The target is the ketosteroid isomerase-related protein of Phaeobacter piscinae.

Target sequence: MQITTHMPAAHTALIGDLYAAVDALNAQAVAGFLTDDVTFRLGNFDAITGRKAVEDANASFFTTIRAMGHTITGIWTSGDAIFCEGEVHYTRKDQSEHKVPFATRLGLRDDKIATYNVYADISGL

Starting binder sequence: QYLSENLLELIEEFEEVLEEAKSKGYSLDRIKKLFGGDEDFADDLEKALAKVKEVKKNGEMSSSQKFAFQIKILILINYIRRILKSQ

Modelled complex:
Amino acid sequence: MQITTHMPAAHTALIGDLYAAVDALNAQAVAGFLTDDVTFRLGNFDAITGRKAVEDANASFFTTIRAMGHTITGIWTSGDAIFCEGEVHYTRKDQSEHKVPFATRLGLRDDKIATYNVYADISGL
Amino acid sequence: QYLSENLLELIEEFEEVLEEAKSKGYSLDRIKKLFGGDEDFADDLEKALAKVKEVKKNGEMSSSQKFAFQIKILILINYIRRILKSQ
């Protein structure tokens, strides 16, 4: 059973725009949401700091897959923190599919993402 | 030799899956031929092997370079395992 609270329209639009850029495999567009000093972490990989370093890391990751799509089933906010959860569906280069649950914690500063933590196990990709 | 623990473990896993392939009769050349319908994947295998040697000798990488390398190695490991299981 899922319990959902009211979501602010601004945060829902941000999440929608962010994941549209991610699902387009557009690392430059994703970087446009980030502060200069952003910290990004995916799963158990070490954190990456800095907008350009994060853009480069995401661009490299996007070259390893054929496609991805996010289904977001919940969004929660507390102050400048946004949490969302759902499932990500990957299409591999060999056209096989792989899907995993995910959660994401965003920390906002000046309407940009300063903290970008993705909790997903991509070890099966 | 002073790479992060996660990177070293992934490199060891890559080397282990290549040894497993070799023990089952898959030379490196045969593994590359199995990638034959995906030339990008065969090229990625060559680059990963060269990069493993470079990283073991030198050890320096930026955080984004390390992230990219870890993901590419992970995907190669999983692909080789899927090929080995399909036979």
């Amino acid at each position: 059973m899922q319990i959902t609270t009211h979501m602010p329209a601004a945060h829902t639009a941000l999440i929608g725009d962010l994941y549209a850029a991610v699902d387009a495999l557009n690392a430059q567009a994703v970087a446009g949401f980030l502060t200069d000093d952003v910290t990004f972490r995916l799963g158990n990989f070490d954190a990456i700091t800095g907008r350009k370093a994060v853009e480069d890391a995401n661009a490299s990751f996007f070259t390893t897959i054929r496609a991805m799509g996010h289904t977001i089933t919940g969004i929660w906010t507390s102050g400048d923190a946004i949490f969302c959860e759902g499932e990500v569906h990957y299409t591999r280069k060999d056209q096989s599919e792989h899907k995993v649950p995910f959660a994401t914690r965003l920390g906002l500063r000046d309407d940009k993402i300063a903290t970008y933590n993705v909790y997903a196990d991509i070890s099966g990709l | 030799q002073y790479l992060s623990e996660n990177l070293l473990e992934l490199i060891e896993e890559f080397e282990e899956v290549l040894e497993e392939a070799k023990s089952k009769g898959y030379s490196l050349d045969r593994i590359k031929k199995l990638f034959g319908g995906d030339e990008d994947f065969a090229d990625d295998l060559e680059k990963a092997l060269a990069k493993v040697k470079e990283v073991k000798k030198n050890g320096e990488m930026s955080s984004s370079q390390k992230f990219a390398f870890q993901i590419k190695i992970l995907i190669l490991i999983n692909y080789i395992r899927r090929i080995l299981k399909s036979q």

Every structure and every effect on binding described here was computed, and should be read as a reasonable guess rather than a measurement.

## Mutant 1

The binder mutant Ala68→Met, Asn78→Arg, Arg82→Val was set against its parent (the best design so far, here the starting one), and its predicted binding was far weaker. It could not be placed reliably on the target. In the parent, Asn78 had hydrogen-bonded to the backbone of target Ser123, Arg82 had formed a salt bridge with target Asp94, and Ala68 had only grazed target Ser60. Losing those polar anchors on the binder's fourth helix was a plausible cause, though the mutations could not be separated.

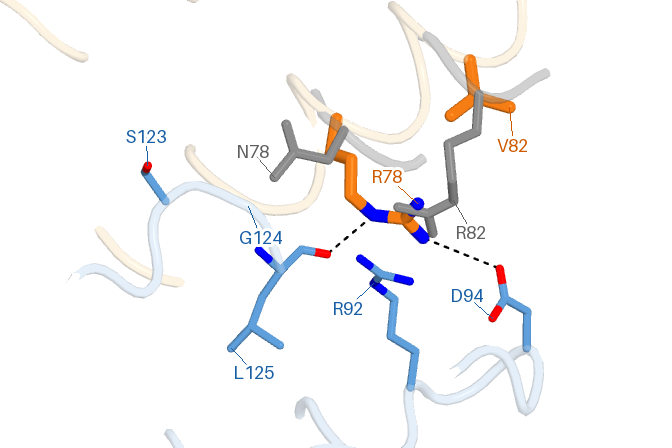
Asn78→Arg and Arg82→Val near target Arg92, Asp94, Ser123 and Leu125, with old side chains gray, new ones orange and target residues blue. In every panel, a dashed line is a polar contact in that particular model; some don't hold up in repeat predictions, and the text doesn't count them.

## Mutant 2

According to the structural model, Ser63→Lys, Ser64→Thr and Lys72→Leu left binding about the same. Binder Thr64 hydrogen-bonded to the backbone of target Ala53 and reached Asp56 and Ala57, while Leu72 gave up the lysine's contact with the target's own Thr64. Lys63 stayed peripheral, like the serine before it. Small gains and losses may have cancelled, and the parent was kept.

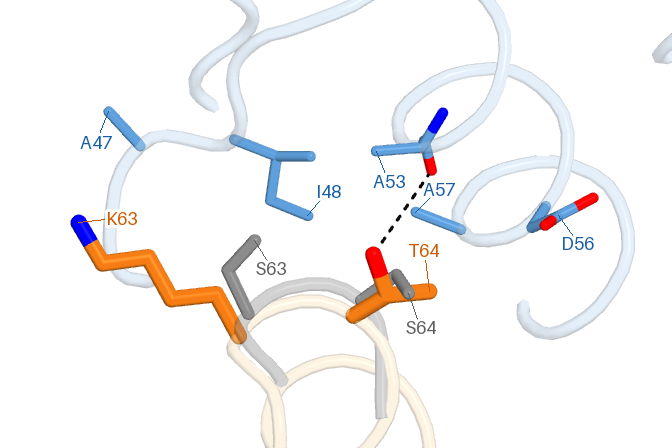
Ser64→Thr and Ser63→Lys with target Ala47, Ile48, Ala53, Asp56 and Ala57.

## Mutant 3

With Ser4→Arg, Phe67→Leu and Leu74→Phe applied, predicted binding fell sharply. Position 4 lay off the interface. Phe67 had nestled among target Phe40, Leu42, Phe45, Ile48 and Ala57, and leucine no longer reached Leu42. The bulkier Phe74 added contacts with target Phe45 and Ile122, but the binder shifted and its Lys66 lost a salt bridge to target Asp46. The new ring may have pushed the helix out of place.

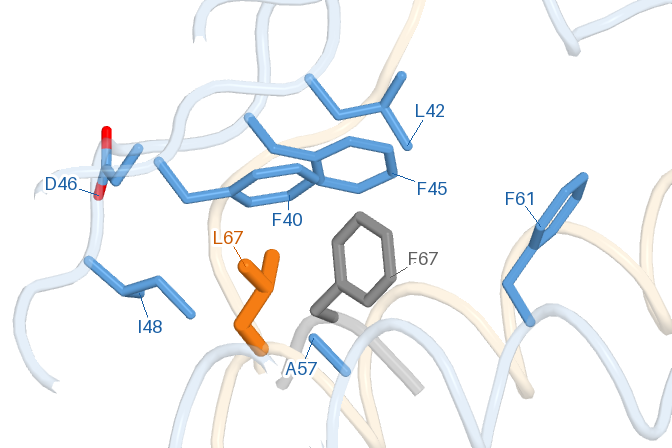
Phe67→Leu among target Phe40, Leu42, Phe45, Ile48 and Ala57.

## Mutant 4

Compared with the parent, the Lys72→Trp, Leu74→Lys mutant was predicted to bind about equally well. The old side chains had rested against target Thr64 and Ser123 respectively, and the new ones only brushed them. Tolerance of such different chemistry suggested that both positions lay at the rim of the interface. Neither mutation was kept.

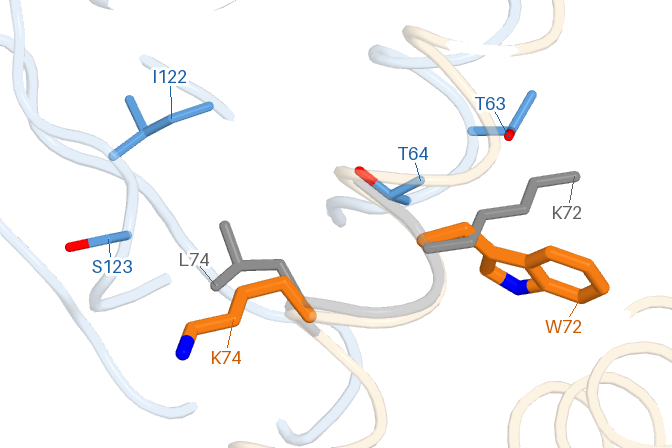
Lys72→Trp and Leu74→Lys near target Thr64 and Ser123.

## Mutant 5

The model indicated that Asn6→Gln, Asp44→Asn and Ser64→Thr increased binding. Asp44, on the binder's third helix, had made no lasting contact, whereas Asn44 hydrogen-bonded to both the side chain and backbone of target Thr63. An amide can donate hydrogen bonds as well as accept them, which may have helped. Binder Phe35 and Asp38 also came against target Lys93. Binder Thr64 still lay against target Ala53, and Gln6 had no steady partner. No single mutation could be credited, and all three passed into the new parent.

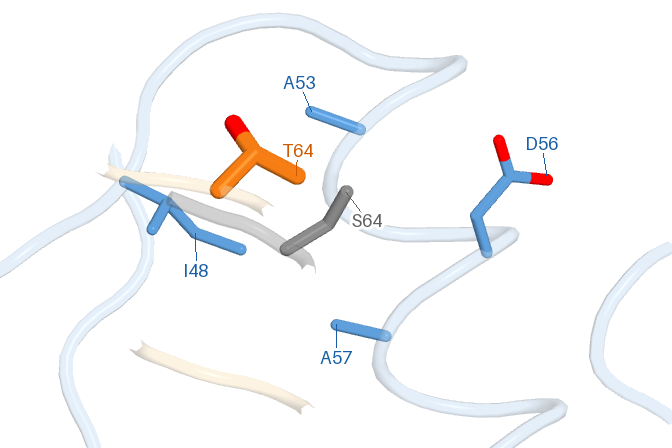
Ser64→Thr beside target Ile48, Ala53, Asp56 and Ala57.

## Mutant 6

Once Lys66→Ser and Ile75→Ala were applied, binding was expected to be much reduced. Serine could not replace the salt bridge to target Asp46. Ile75 had spanned target Phe61, Thr64 and Leu125, but alanine reached only Thr64, probably leaving a gap in the hydrophobic packing. Binder Tyr79 also lost its hydrogen bonds to the backbone of target Thr64 and Lys93.

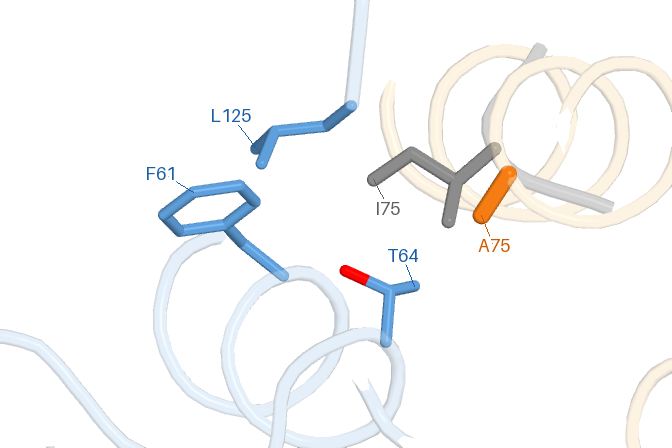
Ile75→Ala facing target Phe61, Thr64 and Leu125.

## Mutant 7

The Gln70→Met, Leu74→Thr, Asn78→Phe mutant was judged far inferior to the parent in predicted binding. No dependable complex emerged, so only the old contacts offered clues. Gln70 had leaned on target Phe45 and Leu74 on Ser123. Phenylalanine at 78 could not reproduce the asparagine's hydrogen bond to the target backbone, one possible source of the loss.

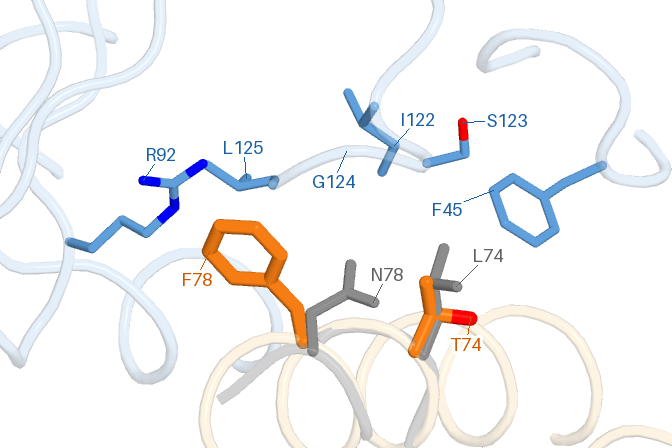
Asn78→Phe and Leu74→Thr, laid onto the parent's pose, near target Phe45, Ile122, Ser123 and Leu125.

## Mutant 8

In the model, Tyr2→Pro, Asp29→Glu and Leu74→Ile left binding essentially unaffected. Positions 2 and 29 did not engage the target. Ile74 kept the contact with target Ser123 and added Phe45, while binder Thr64 slipped off target Ala53. This exchange of similarly sized hydrophobic residues brought no evident advantage, and the parent stayed.

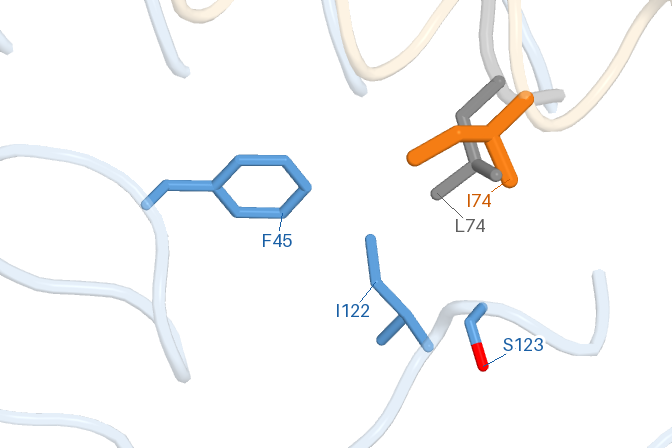
Leu74→Ile beside target Phe45, Ile122 and Ser123.

## Mutant 9

With Phe35→His, Asp40→Gln and Asn78→Met in place, modelled binding dropped steeply. Phe35 had lain against target Lys93 and Asp94, and Asp40 had formed a salt bridge with Lys93. Neither replacement held on to the target. The binder adopted a different pose, with Met78 against target Trp76 and Phe83, which probably reflected loss of the original site more than discovery of a useful one.

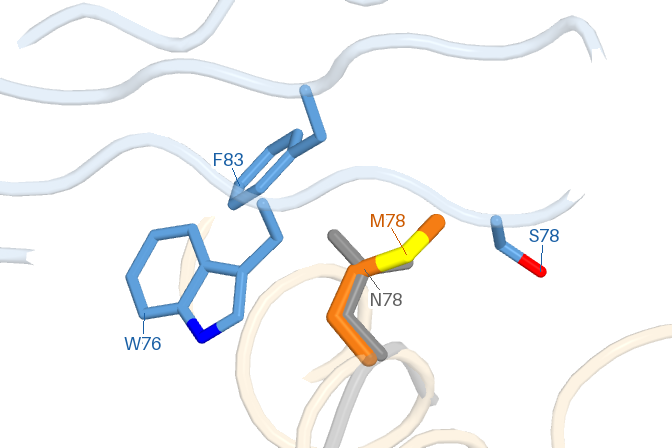
Asn78→Met near target Trp76, Ser78 and Phe83, with the parent laid onto the new pose.

## Mutant 10

Set against the parent, the Ile71→Val, Arg82→Val mutant had far poorer predicted binding. The model found no convincing way to dock it. Ile71 had touched target Phe45, Phe61 and Ile122, and valine is a carbon shorter. Valine at 82 could supply neither the salt bridge to target Asp94 nor the arginine's hydrogen bond to the backbone of Leu125. Either change could have mattered, although Arg82→Val had also been present in mutant 1.

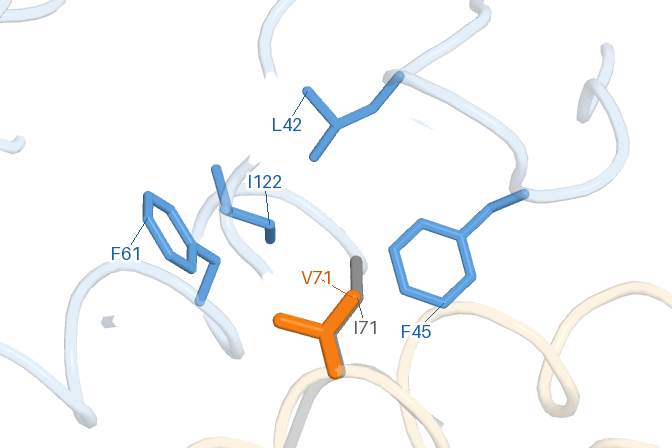
Ile71→Val, laid onto the parent's pose, among target Leu42, Phe45, Phe61 and Ile122.

## Mutant 11

According to the prediction, Phe35→Gln and Arg82→Asp greatly decreased binding. Gln35 lost the ring's contacts with target Lys93 and Asp94, and the binder moved to another pose, where Asp82 hydrogen-bonded to target Trp76. Because Arg82 had sat close to the positive target Arg92, reversing its charge might have looked attractive. In the original pose, however, aspartate would have faced the negative target Asp94.

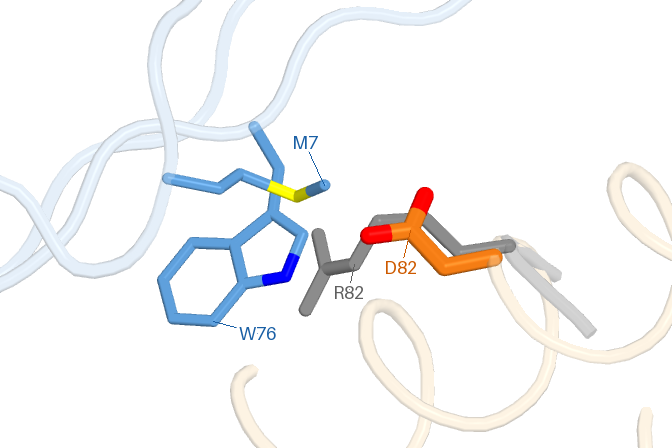
Arg82→Asp near target Met7 and Trp76, with the parent laid onto the new pose.

## Mutant 12

With Asp40→Gln, Phe67→Ile and Gln70→Phe introduced, computed binding was much weaker. Gln40 traded the salt bridge with target Lys93 for a hydrogen bond. Ile67 kept target Phe45 and Ile48 and picked up Asp46, but lost Phe40, Leu42 and Ala57, suggesting that a side chain branched near the backbone reached poorly into this hydrophobic patch. Phe70 merely touched target Phe45, as glutamine had.

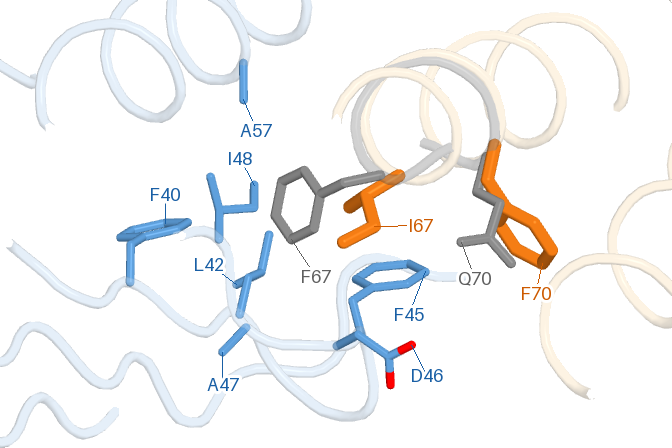
Phe67→Ile and Gln70→Phe with target Phe40, Leu42, Phe45, Asp46, Ile48 and Ala57.

## Mutant 13

The Ala68→Ile, Ile83→Ala mutant was compared with the parent, and its predicted binding was superior. Where alanine had scarcely reached target Ser60, Ile68 settled against Asp56, Ala57 and Ser60 on the target helix. Binder Lys72 gained a hydrogen bond to Ser60, although Ile71 lost touch with target Phe61. Position 83 made no steady contact in either form, so filling the space at 68 was the likelier explanation, though it was not tested alone. Both mutations were carried into the new parent.

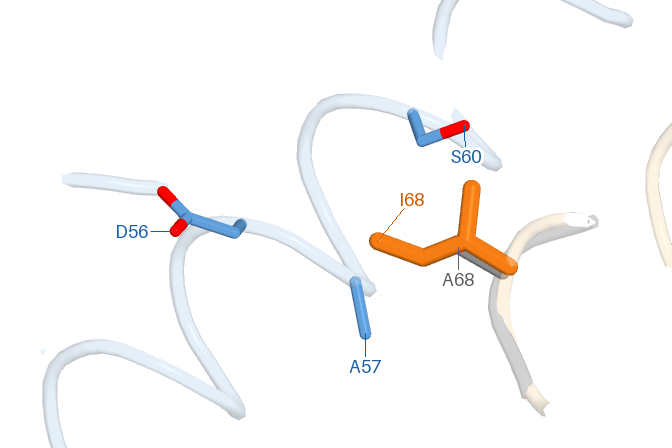
Ala68→Ile against target Asp56, Ala57 and Ser60.

## Mutant 14

By the model's estimate, Ile71→Arg, Tyr79→Arg and Arg82→Gln reduced binding greatly. Arg71 left target Phe45 and Ile122 and hydrogen-bonded to target Thr64 and the backbone of Leu125. Positions 79 and 82 disengaged, and binder Phe35 and Asp38 lost target Lys93. The new hydrogen bonds apparently could not make up for placing a charge in hydrophobic surroundings and releasing the target's Arg92–Asp94 stretch.

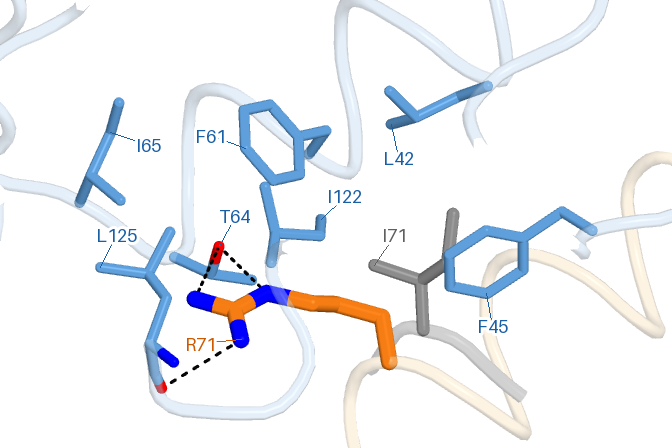
Ile71→Arg among target Phe45, Phe61, Thr64, Ile122 and Leu125.

## Mutant 15

With Phe41→Met and Tyr79→Arg applied, binding was predicted to be reduced. Met41 gained contacts with target Thr64 and Lys93. Arg79 kept the tyrosine's hydrogen bond to the backbone of target Thr64 and swapped the one to Lys93 for Leu125, but brought a positive charge close to Arg92. Binder Phe35 and Ile75 also lost contacts. A neutral ring probably suited this spot between basic target residues better.

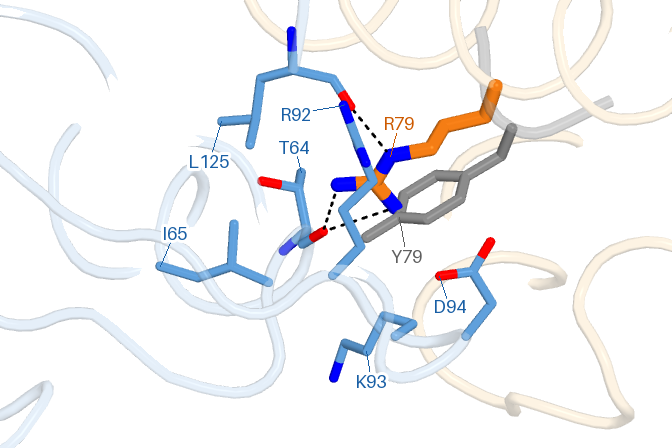
Tyr79→Arg near target Thr64, Arg92, Lys93 and Leu125.

## Mutant 16

Next to the parent, the Leu74→Ile, Ile75→Ala mutant showed weaker modelled binding. Ile74 made the same contacts as in mutant 8, where it had been tolerated, which pointed to Ala75 as the likely cause. Alanine again lost target Phe61 and Leu125 and this time only skimmed Thr64. Binder Asp38 also lost its salt bridge with target Lys93.

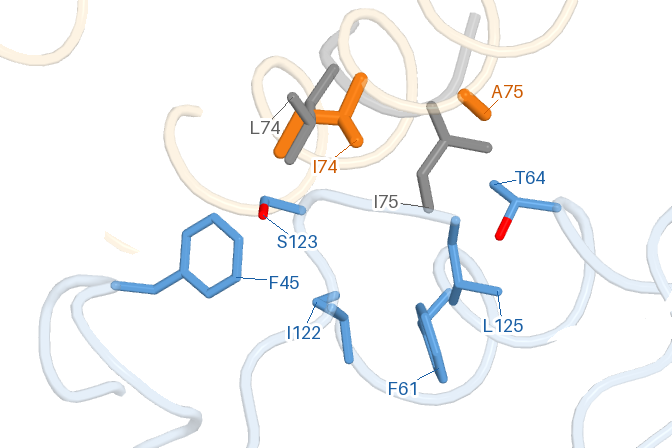
Leu74→Ile and Ile75→Ala with target Phe45, Phe61, Thr64, Ser123 and Leu125.

## Mutant 17

The structural model suggested that Gln1→Gly, Lys33→Glu and Phe67→Leu made little difference to binding. Positions 1 and 33 lay off the interface. Leu67 lost target Leu42 and Ala57 but kept Phe40, Phe45 and Ile48, apparently enough in this parent. That hinted that leucine alone had not caused the drop in mutant 3, although the parent had since changed. The mutations were not retained.

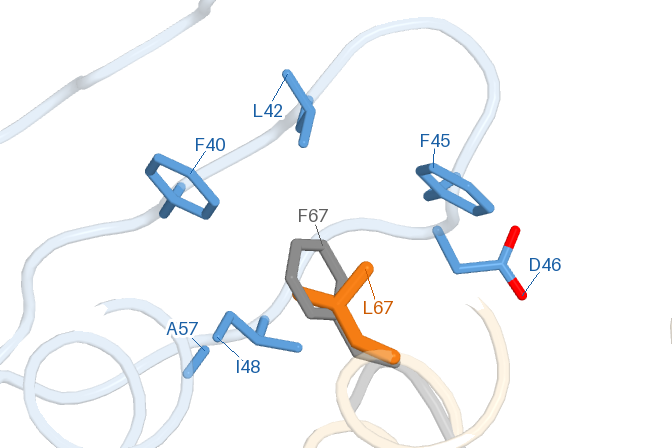
Phe67→Leu with target Phe40, Leu42, Phe45, Ile48 and Ala57.

## Mutant 18

With Ser63→Lys and Phe67→Leu applied, predicted binding was maintained. Lys63 only grazed target Ala47 and Ile48, and Leu67 repeated its contacts from mutant 17. In both mutants, binder Lys72 lost its hydrogen bond to target Ser60 without evident cost, so that bond was probably dispensable. The parent remained unchanged.

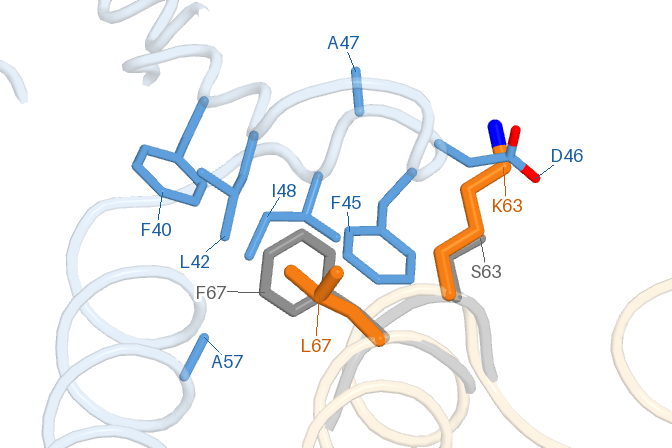
Phe67→Leu and Ser63→Lys near target Phe40, Phe45, Ala47 and Ile48.

## Mutant 19

The Leu74→Asp, Arg82→Tyr mutant was set against the parent, and its predicted binding was far inferior. Asp74 left target Ser123 and put a negative charge at the edge of Phe45. Tyr82 only brushed target Asp94 and Ser96, without the salt bridge or backbone hydrogen bond. The loss matched every other replacement of Arg82, though aspartate may have contributed.

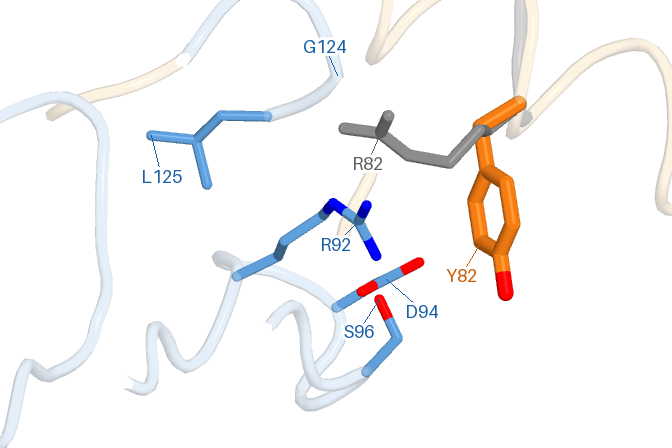
Arg82→Tyr near target Arg92, Asp94, Ser96 and Leu125.

## The final design

Mutant 13 was the best design overall, carrying Asn6→Gln, Asp44→Asn, Ser64→Thr, Ala68→Ile and Ile83→Ala. Its interface was modelled with confidence, and its predicted binding was far better than that of the starting design.

Final binder sequence: QYLSEQLLELIEEFEEVLEEAKSKGYSLDRIKKLFGGDEDFADNLEKALAKVKEVKKNGEMSSTQKFIFQIKILILINYIRRALKSQ

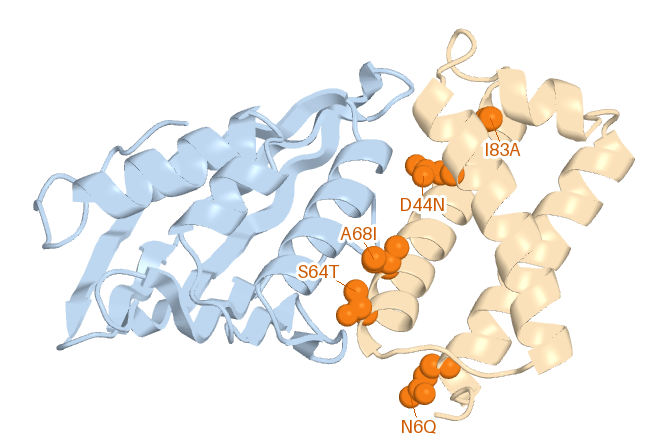
The final complex, with the target pale blue, the binder pale orange and the side chains that differ from the start shown as orange spheres.

## What the target wanted

The predictions favored a hydrophobic stripe along the binder's fourth helix. Position 67 took phenylalanine, or leucine in the final parent, against target Phe40, Phe45 and Ile48. Isoleucine suited position 68 against the target helix, position 71 against Phe45 and Ile122, and position 75 against Phe61 and Leu125.

Around that stripe they favored specific polar partners: binder Lys66 for target Asp46, Asn78 for the backbone of Ser123, Tyr79 for the backbone of Thr64 and Lys93, and Arg82 for Asp94. Outside that helix, binder Asn44 hydrogen-bonded to target Thr63, while Phe35, Asp38 and Asp40 gathered around target Lys93. Binder positions 63 and 72 were permissive, and 74 accepted isoleucine or lysine.

The predictions argued against shrinking Ile71 or Ile75, putting arginine at 71 or 79, and replacing Phe35, Asp40, Asn78 or Arg82. Phenylalanine, threonine and aspartate at 74, serine at 66 and isoleucine at 67 likewise appeared only in much poorer mutants. Because mutations always came in groups, these preferences were inferences, best supported for keeping Ile75, Asn78 and Arg82.